# An antibody Fv against a Blastococcus mobilis GDSL-like lipase/acylhydrolase

The binder covers a surface of helices and loops on a GDSL-like Lipase/Acylhydrolase family protein from Blastococcus mobilis. A highly charged helix crosses the site, with another helix on one side and loops of small and acidic residues on the other. All structures and effects described here come from comparing computed predictions, and none is measured.

Target: MQALARTRETNVDRILSTLRGEGGYDGQIVVVTYYGLDYADAFGDVTLGLDSRIAEVAKANSADVADGYRAFERRANEAGGDSVEAGLVLPNDVHPTEEGQRLLADAVTAVVEE

Starting design: VH: QVQLVQSGAEVKKPGSSVKVSCKASGYTFTRHEMHWVRQAPGQGLEWMGWILARKGRTQYNEKFKGRVTITADKSTSTAYMELSSLRSEDTAVYYCARYHGALDYWGQGTTVTVSS VL: DIQMTQSPSSLSASVGDRVTITCKASQNILILLAWYQQKPGKAPKSLISSGSKLQSGVPSRFSGSGSGTDFTLTISSLQPEDFATYFCQQSFGKTDTFGQGTKVEIK

Here is the predicted structure of the unmutated complex.
Amino acid sequence: MQALARTRETNVDRILSTLRGEGGYDGQIVVVTYYGLDYADAFGDVTLGLDSRIAEVAKANSADVADGYRAFERRANEAGGDSVEAGLVLPNDVHPTEEGQRLLADAVTAVVEE
Amino acid sequence: QVQLVQSGAEVKKPGSSVKVSCKASGYTFTRHEMHWVRQAPGQGLEWMGWILARKGRTQYNEKFKGRVTITADKSTSTAYMELSSLRSEDTAVYYCARYHGALDYWGQGTTVTVSS
Amino acid sequence: DIQMTQSPSSLSASVGDRVTITCKASQNILILLAWYQQKPGKAPKSLISSGSKLQSGVPSRFSGSGSGTDFTLTISSLQPEDFATYFCQQSFGKTDTFGQGTKVEIK
Repeated sequence: MQALARTRETNVDRILSTLRGEGGYDGQIVVVTYYGLDYADAFGDVTLGLDSRIAEVAKANSADVADGYRAFERRANEAGGDSVEAGLVLPNDVHPTEEGQRLLADAVTAVVEE
Repeated sequence: QVQLVQSGAEVKKPGSSVKVSCKASGYTFTRHEMHWVRQAPGQGLEWMGWILARKGRTQYNEKFKGRVTITADKSTSTAYMELSSLRSEDTAVYYCARYHGALDYWGQGTTVTVSS
Repeated sequence: DIQMTQSPSSLSASVGDRVTITCKASQNILILLAWYQQKPGKAPKSLISSGSKLQSGVPSRFSGSGSGTDFTLTISSLQPEDFATYFCQQSFGKTDTFGQGTKVEIK
């Protein structure tokens, strides 16, 4: 688990630093953090820990962060914390539903500059 | 229908702890966050934290993180808030409230008085 | 933490007046804002969720509007039972926060 989390953090840093350096992009970048699957689970801190590391990497590369974890939490917690039961992710697949995608898009909209 | 009934008023000495209960009825206890909010005399509302009882996940206001513990007993549909190392500024009315889009149902409040 | 600033802190009004109360968030909270009414010695009562959704049993003279950082609660024609303190609350951030309250008094 820790090795996979460090790989994901490193991959995000490599993508962002490439966009800023080699790509020369100096406009807005928004990074969306991981959402949870079971918000009632006391071990949800693992996802939050990964998201915190991703957010620090985003900051280091002058990117903004859309909070995917919080985007789902309010709705998931109206279904006992279960993102599938809340209609936010697909069963067995864990990709977002149309409604899940809308909530993530709302989180991005909250940080996009006009 | 939905009803939140809290334990009675308490008088405590500084440095002690208080544990307030909130018994829920009229809905599925494990599907909704139960929040704790306090109000000092003449003051506004201050959010303390919540629990989602299905598996016991909590979220705390960092102001209280070291002193507040929120728990739940699914078999009795009862949430608890324990505040330790009490100070005079912890004198307040403590409310439990259910989250469903907003804090839509509130307990009657529990007055906690911290004095020598 | 996301700071919520209400305006005004208090107001005096007559029955029948249109009353507006504003709540400003220190950052974009989308529509994740609720309004509550509290009378002395009583628990708060939920009025509005999600910025504008009227809660069950709340009279239609109450309405909420806004998104992002600026939100408004409106009472279209103030009634005697509406003299109370009103609070906004955001639920977007990790820590939920309340505005400081607005006391509506009879003139």

Numbering is sequential along each chain. Binder residues carry VH or VL, and all others belong to the target. Each mutant is compared with the baseline, the best design so far.

At the start, CDR-H2 meets the loop around Asp38, VH Glu33 and VL Asp96 form salt bridges with Arg74 on the charged helix, and CDR-L1 rests on Ala110.

## VL Leu32 to Tyr, VL Gly93 to Ser

These changes enhance predicted binding. In CDR-L1, VL Leu32 has no stable contact, whereas tyrosine lies against Arg74, a good partner for an aromatic ring. In CDR-L3, VL Ser93 turns a glancing contact with Arg70 into a backbone hydrogen bond. VL Asp96 loses its salt bridge, but the gains seem to outweigh that. Both changes enter the baseline.

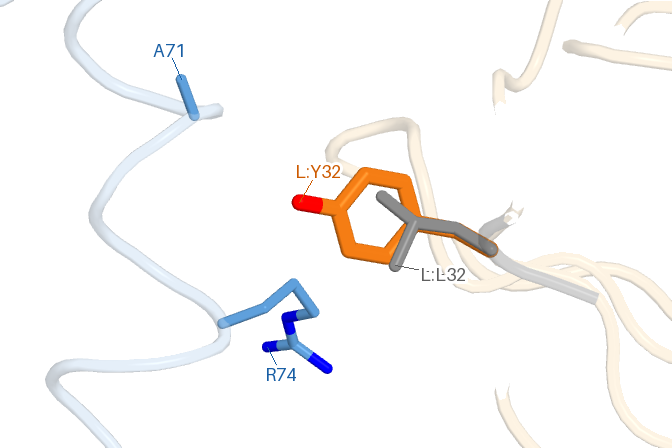
VL Leu32 to Tyr near Ala71 and Arg74, with the old side chain gray, the new one orange and target residues blue. In every panel, a dashed line is a polar contact in that particular model; the description keeps to bonds found in a majority of the models.

## VH Leu52 to Ala, VL Leu30 to Pro, VL Tyr32 to Phe

Predicted binding after these changes is far worse than the baseline's, with no reliable bound arrangement. VH Leu52 in CDR-H2 had nestled among Ala40, Asn77 and Gly80, a space alanine probably cannot fill. Proline may distort CDR-L1 beside Asp106 and Ala110, while phenylalanine removes the hydroxyl from the ring at Arg74.

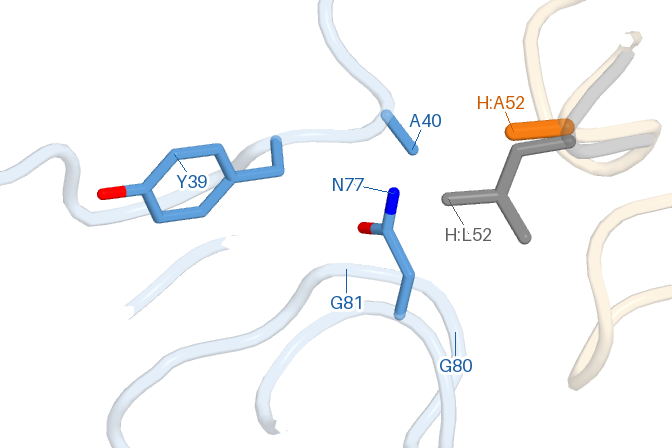
VH Leu52 to Ala, overlaid on the baseline pose near Ala40, Asn77 and Gly80.

## VH Arg54 to Gln, VL Asn28 to Glu

For this pair, the computed verdict is strongly unfavorable, and the binder's placement becomes uncertain. VH Arg54 in CDR-H2 had paired with Asp38 and hydrogen-bonded to the Gly80 backbone, and glutamine lacks its charge. Glutamate adds a negative charge where VL Asn28 had touched nonpolar Ala110.

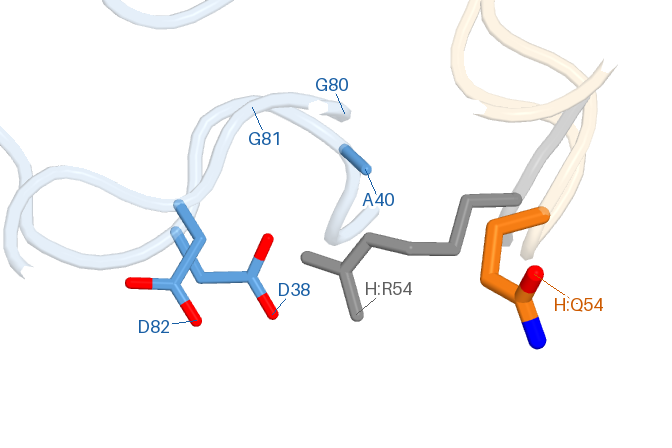
VH Arg54 to Gln, overlaid on the baseline pose near Asp38 and Gly80.

## VH Arg57 to Asn, VL Lys94 to Ala

Carrying these changes, the binder forms a much weaker predicted interaction, without a dependable pose. VH Arg57 in CDR-H2 had contacted Ala40, the Asp41 backbone and the charge of Asp45, probably beyond what short, neutral asparagine can do. VL Lys94 had only grazed Arg70, though its loss may contribute.

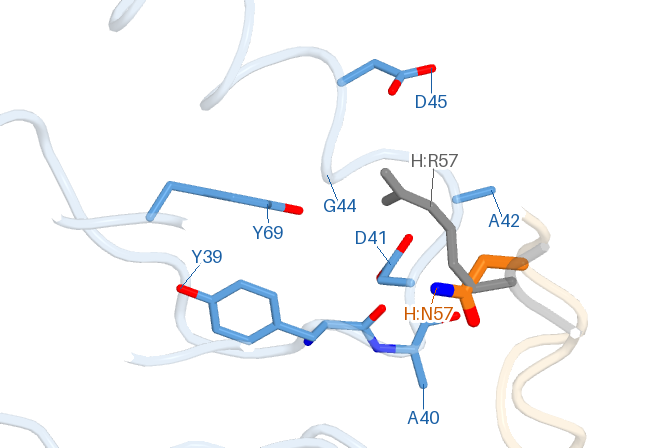
VH Arg57 to Asn, overlaid on the baseline pose near Ala40, Asp41 and Asp45.

## VL Leu30 to Pro, VL Lys94 to Gln

Here predicted binding is greatly diminished, and no convincing complex emerges. Proline again replaces the leucine covering Asp106 and Ala110. Loop distortion is plausible, but this mutant also shares the loss of VL Lys94 with the previous one, so the cause stays open.

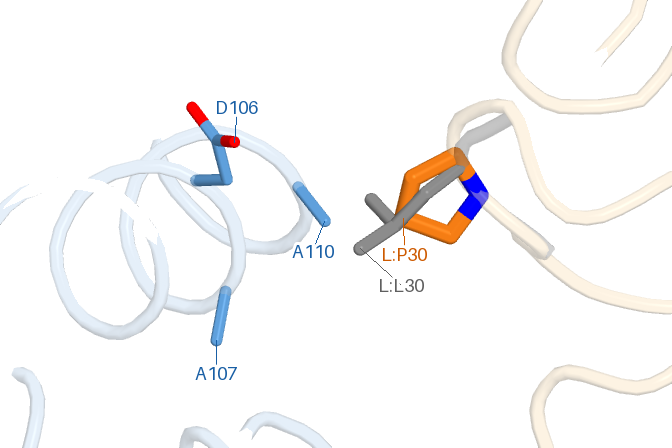
VL Leu30 to Pro, overlaid on the baseline pose near Asp106 and Ala110.

## VH Tyr99 to Arg, VL Ser91 to Asp

Modelled binding after this pair is better than the baseline's. In CDR-H3, VH Tyr99 had rested on Arg74 and Glu78. Arginine forms a salt bridge with Glu78 and bonds to the Arg74 backbone, although it brings like charges together.

VL Asp91 keeps the serine's backbone bond to Arg70 and adds a salt bridge with Arg74, perhaps offsetting that repulsion. Elsewhere, VH Trp50 gains contact with Glu73 and VH Glu33 loses its bridge to Arg74. Both changes are kept.

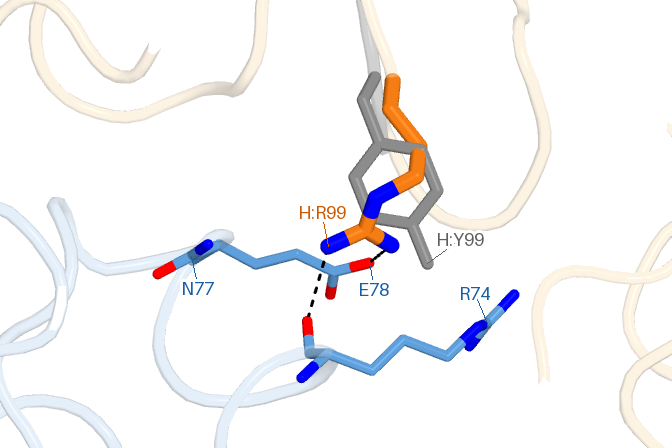
VH Tyr99 to Arg beside Arg74, Asn77 and Glu78.

## VH His32 to Tyr, VL Phe92 to His

For these changes, the predicted verdict is neutral. VH His32 in CDR-H1 had just brushed Asn77, while tyrosine leans on Glu78. VL His92 retains the backbone bond to Arg70 but gives up phenylalanine's contact with Ala110. Gain and loss may cancel, and the baseline stays.

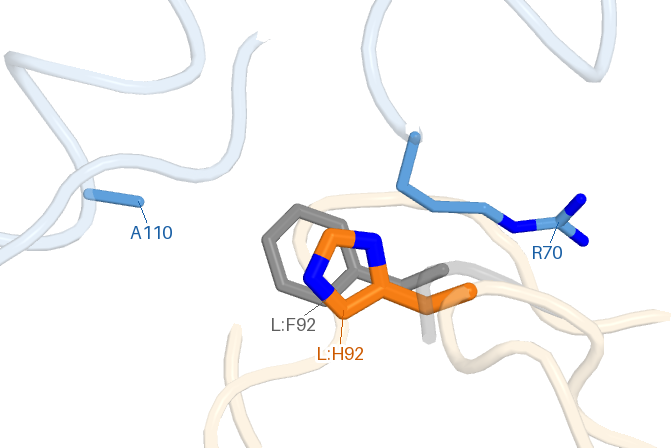
VL Phe92 to His beside Arg70 and Ala110.

## VH His32 to Tyr, VL Leu30 to Val, VL Phe92 to His

With this combination, the modelled interaction roughly matches the baseline's. VH Tyr32 again meets Glu78, and the VL His92 backbone now bonds to Arg74 as well as Arg70. The shorter VL Val30 keeps Ala110 but loses Asp106, which seems tolerable in this setting. None is carried forward.

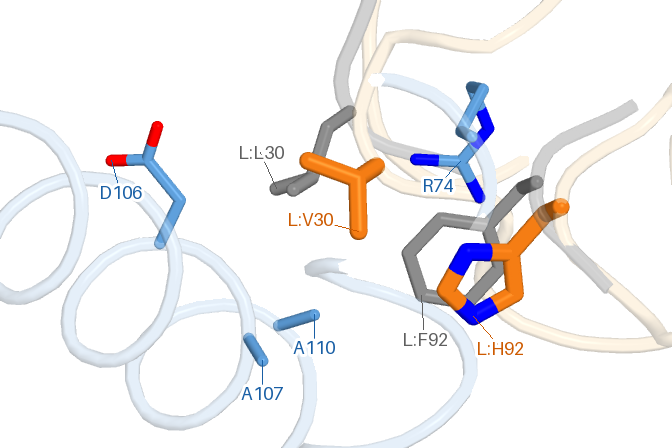
VL Phe92 to His and VL Leu30 to Val near Arg74, Asp106 and Ala110.

## VH Arg54 to Val, VL Asp91 to Arg, VL Phe92 to His

These changes sharply diminish expected binding and leave the pose unresolved. Valine cannot pair with Asp38, and VL Arg91 puts a positive charge where aspartate had complemented Arg74. Both are likelier causes than VL His92, which also appears in neutral mutants.

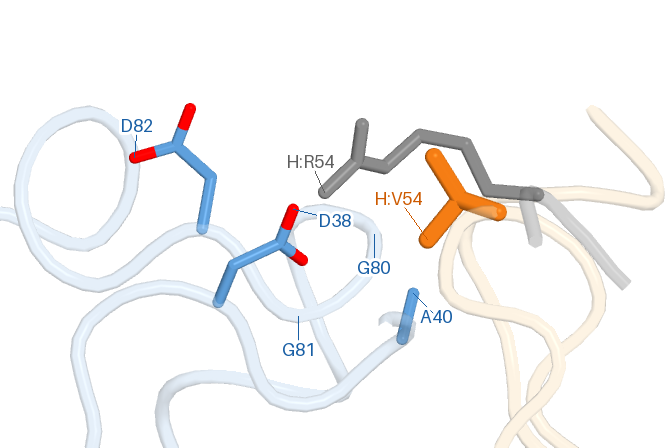
VH Arg54 to Val, overlaid on the baseline pose near Asp38 and Gly80.

## VH Glu33 to His, VH Leu52 to Ile

Computed binding after this pair falls far below the baseline's, with no trustworthy placement. Both original residues contact Asn77. Histidine may miss glutamate's hydrogen bond, and isoleucine, branching nearer the backbone, may fit poorly despite its similar chemistry.

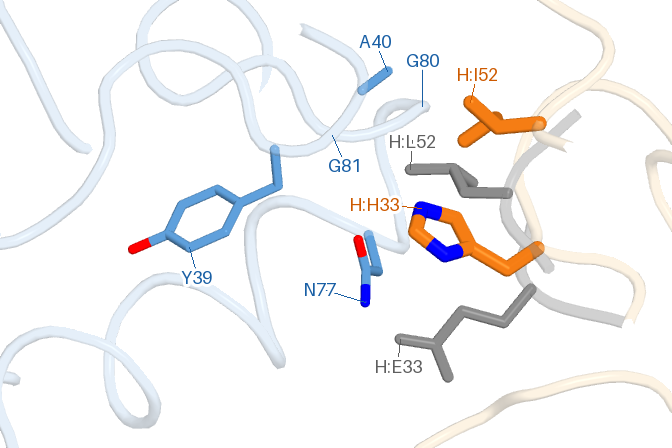
VH Leu52 to Ile and VH Glu33 to His near Ala40, Asn77 and Gly80.

## VH Arg54 to Tyr, VH Arg99 to Asn

The predicted verdict on these changes is very unfavorable, and the complex is poorly defined. Neutral side chains replace the arginines paired with Asp38 and Glu78, probably loosening the hold on both loop and helix.

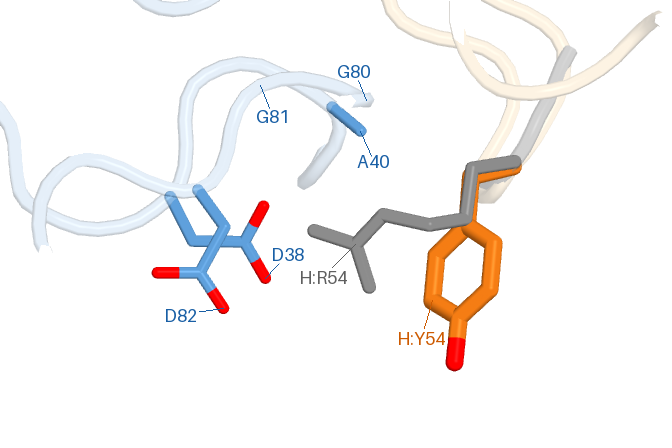
VH Arg54 to Tyr, overlaid on the baseline pose near Asp38 and Gly80.

## VH Glu33 to Leu, VH Arg99 to Lys, VH Gly101 to Trp

This mutant's modelled interaction is much weaker than the baseline's, with no settled pose. Leucine's side chain cannot hydrogen-bond to Asn77, and lysine keeps arginine's charge but not its bonding geometry. Tryptophan may crowd the spot where the VH Gly101 backbone had bonded to Arg74 and Glu78.

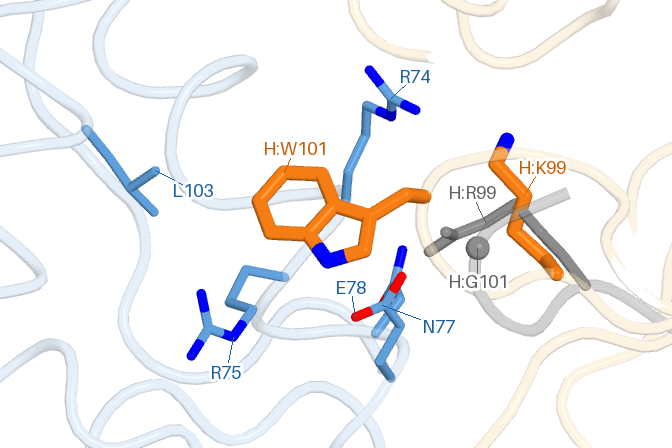
VH Gly101 to Trp and VH Arg99 to Lys near Arg74 and Glu78.

## VH His32 to Tyr, VH Lys55 to Arg, VL Ile31 to Asn

Here predicted binding is enhanced. VH Arg55 in CDR-H2 preserves lysine's salt bridges with Asp38 and Asp41 and adds a backbone bond with Ala42. Neighboring VH Gly56 gains one with Ala40, suggesting a closer fit between the loops, although salt bridges from VH Arg57 to Asp45 and VH Arg31 to Glu85 disappear.

VH Tyr32 again rests on Glu78, while VL position 31 has no lasting contact before or after. All three changes are kept, their separate contributions unknown.

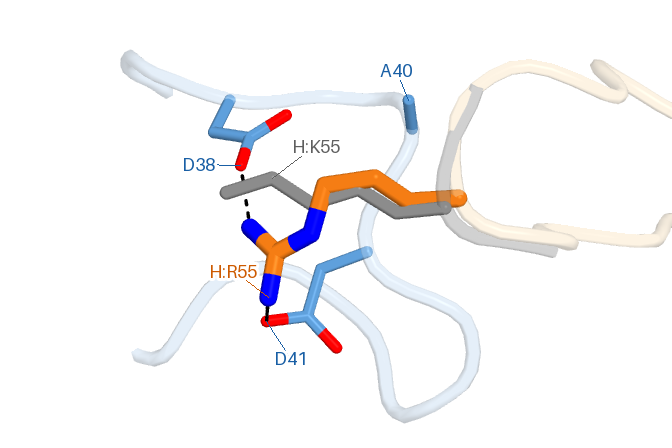
VH Lys55 to Arg beside Asp38, Ala40 and Asp41.

## VH Arg55 to Met, VL Asn28 to Tyr

Expected binding after these changes is far worse, and the binder cannot be placed reliably. Methionine offers length but no charge for Asp38 and Asp41. Tyrosine's bulk beside Ala110 may add to the cost.

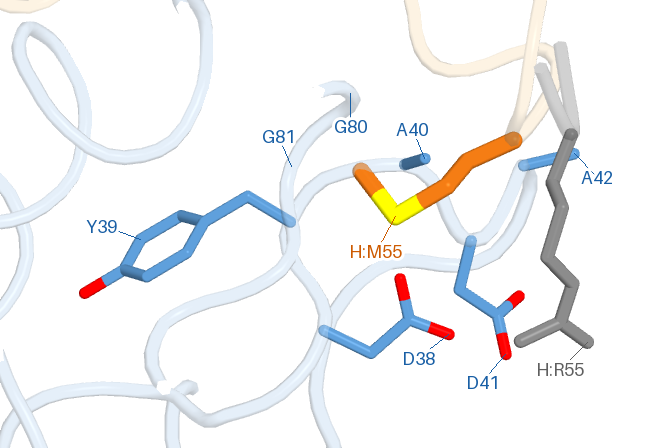
VH Arg55 to Met, overlaid on the baseline pose near Asp38 and Asp41.

## VL Leu30 to Tyr, VL Ser93 to Asp

For this pair, the computed verdict is heavily unfavorable. VL Tyr30 gains a hydrogen bond to Asp106 but loses leucine's contact with Ala110, and VL Asp93 keeps the backbone bond to Arg70. These modest shifts do not explain so large a drop.

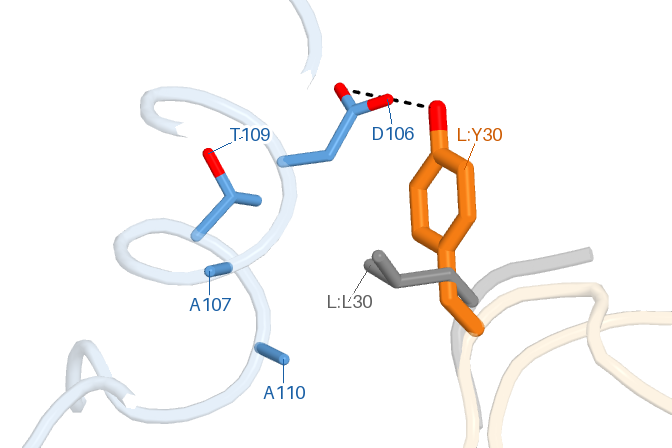
VL Leu30 to Tyr beside Asp106 and Ala110.

## VH Glu33 to Thr, VH Leu52 to Ser

Carrying these changes, the binder has a far weaker predicted interaction and an uncertain position. Threonine may not reach Asn77, and serine lacks the nonpolar bulk that leucine had set against Ala40, Asn77 and Gly80.

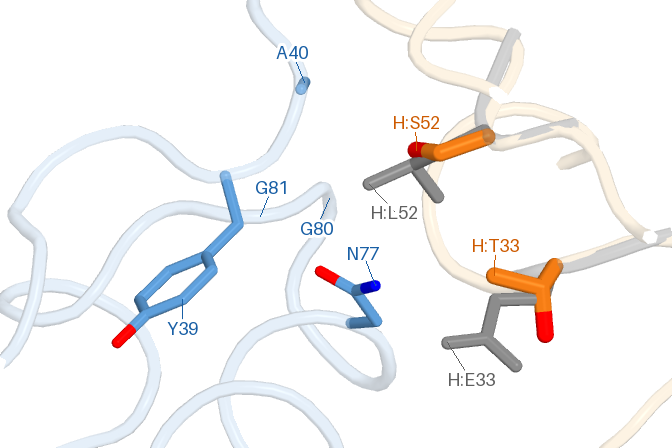
VH Leu52 to Ser and VH Glu33 to Thr, overlaid on the baseline pose near Ala40 and Asn77.

## The resulting design and what the target wants

The best design combines VH His32 to Tyr, VH Lys55 to Arg, VH Tyr99 to Arg, VL Ile31 to Asn, VL Leu32 to Tyr, VL Ser91 to Asp and VL Gly93 to Ser. Its predicted binding is far better than the starting design's, and its interface is confidently modelled.

Final design: VH: QVQLVQSGAEVKKPGSSVKVSCKASGYTFTRYEMHWVRQAPGQGLEWMGWILARRGRTQYNEKFKGRVTITADKSTSTAYMELSSLRSEDTAVYYCARRHGALDYWGQGTTVTVSS VL: DIQMTQSPSSLSASVGDRVTITCKASQNILNYLAWYQQKPGKAPKSLISSGSKLQSGVPSRFSGSGSGTDFTLTISSLQPEDFATYFCQQDFSKTDTFGQGTKVEIK

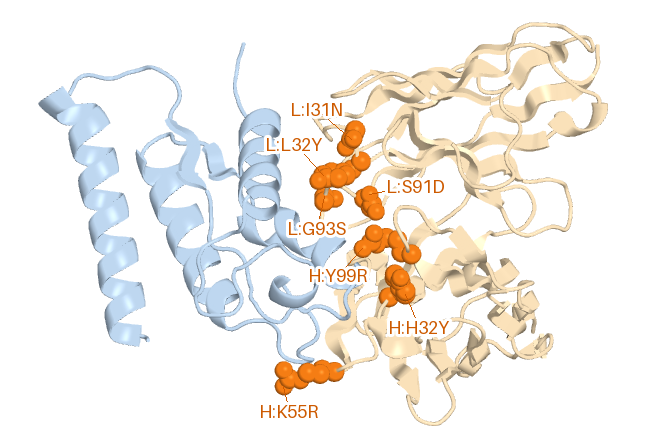
The whole final complex, with the target pale blue, the binder pale orange and side chains that differ from the start as orange spheres.

The predictions favor matching charges across the site: arginines at VH 54 and VH 55 for the acidic loop, arginine at VH 99 for Glu78, and aspartate at VL 91 for Arg74. They also favor tyrosine at VL 32 against Arg74, leucine at VH 52 between the target's loops, and glutamate at VH 33 for Asn77. A modest aliphatic residue suits VL 30 over Ala110, and the CDR-L3 backbone holds Arg70.

Because the changes come in groups, warnings about single positions are inferences. The predictions argue against removing CDR-H2's positive charges, including VH Arg57, reversing the charge of VL Asp91, or replacing VH Glu33 or VH Leu52. They also disfavor proline or tyrosine at VL 30 and bulk at VH Gly101.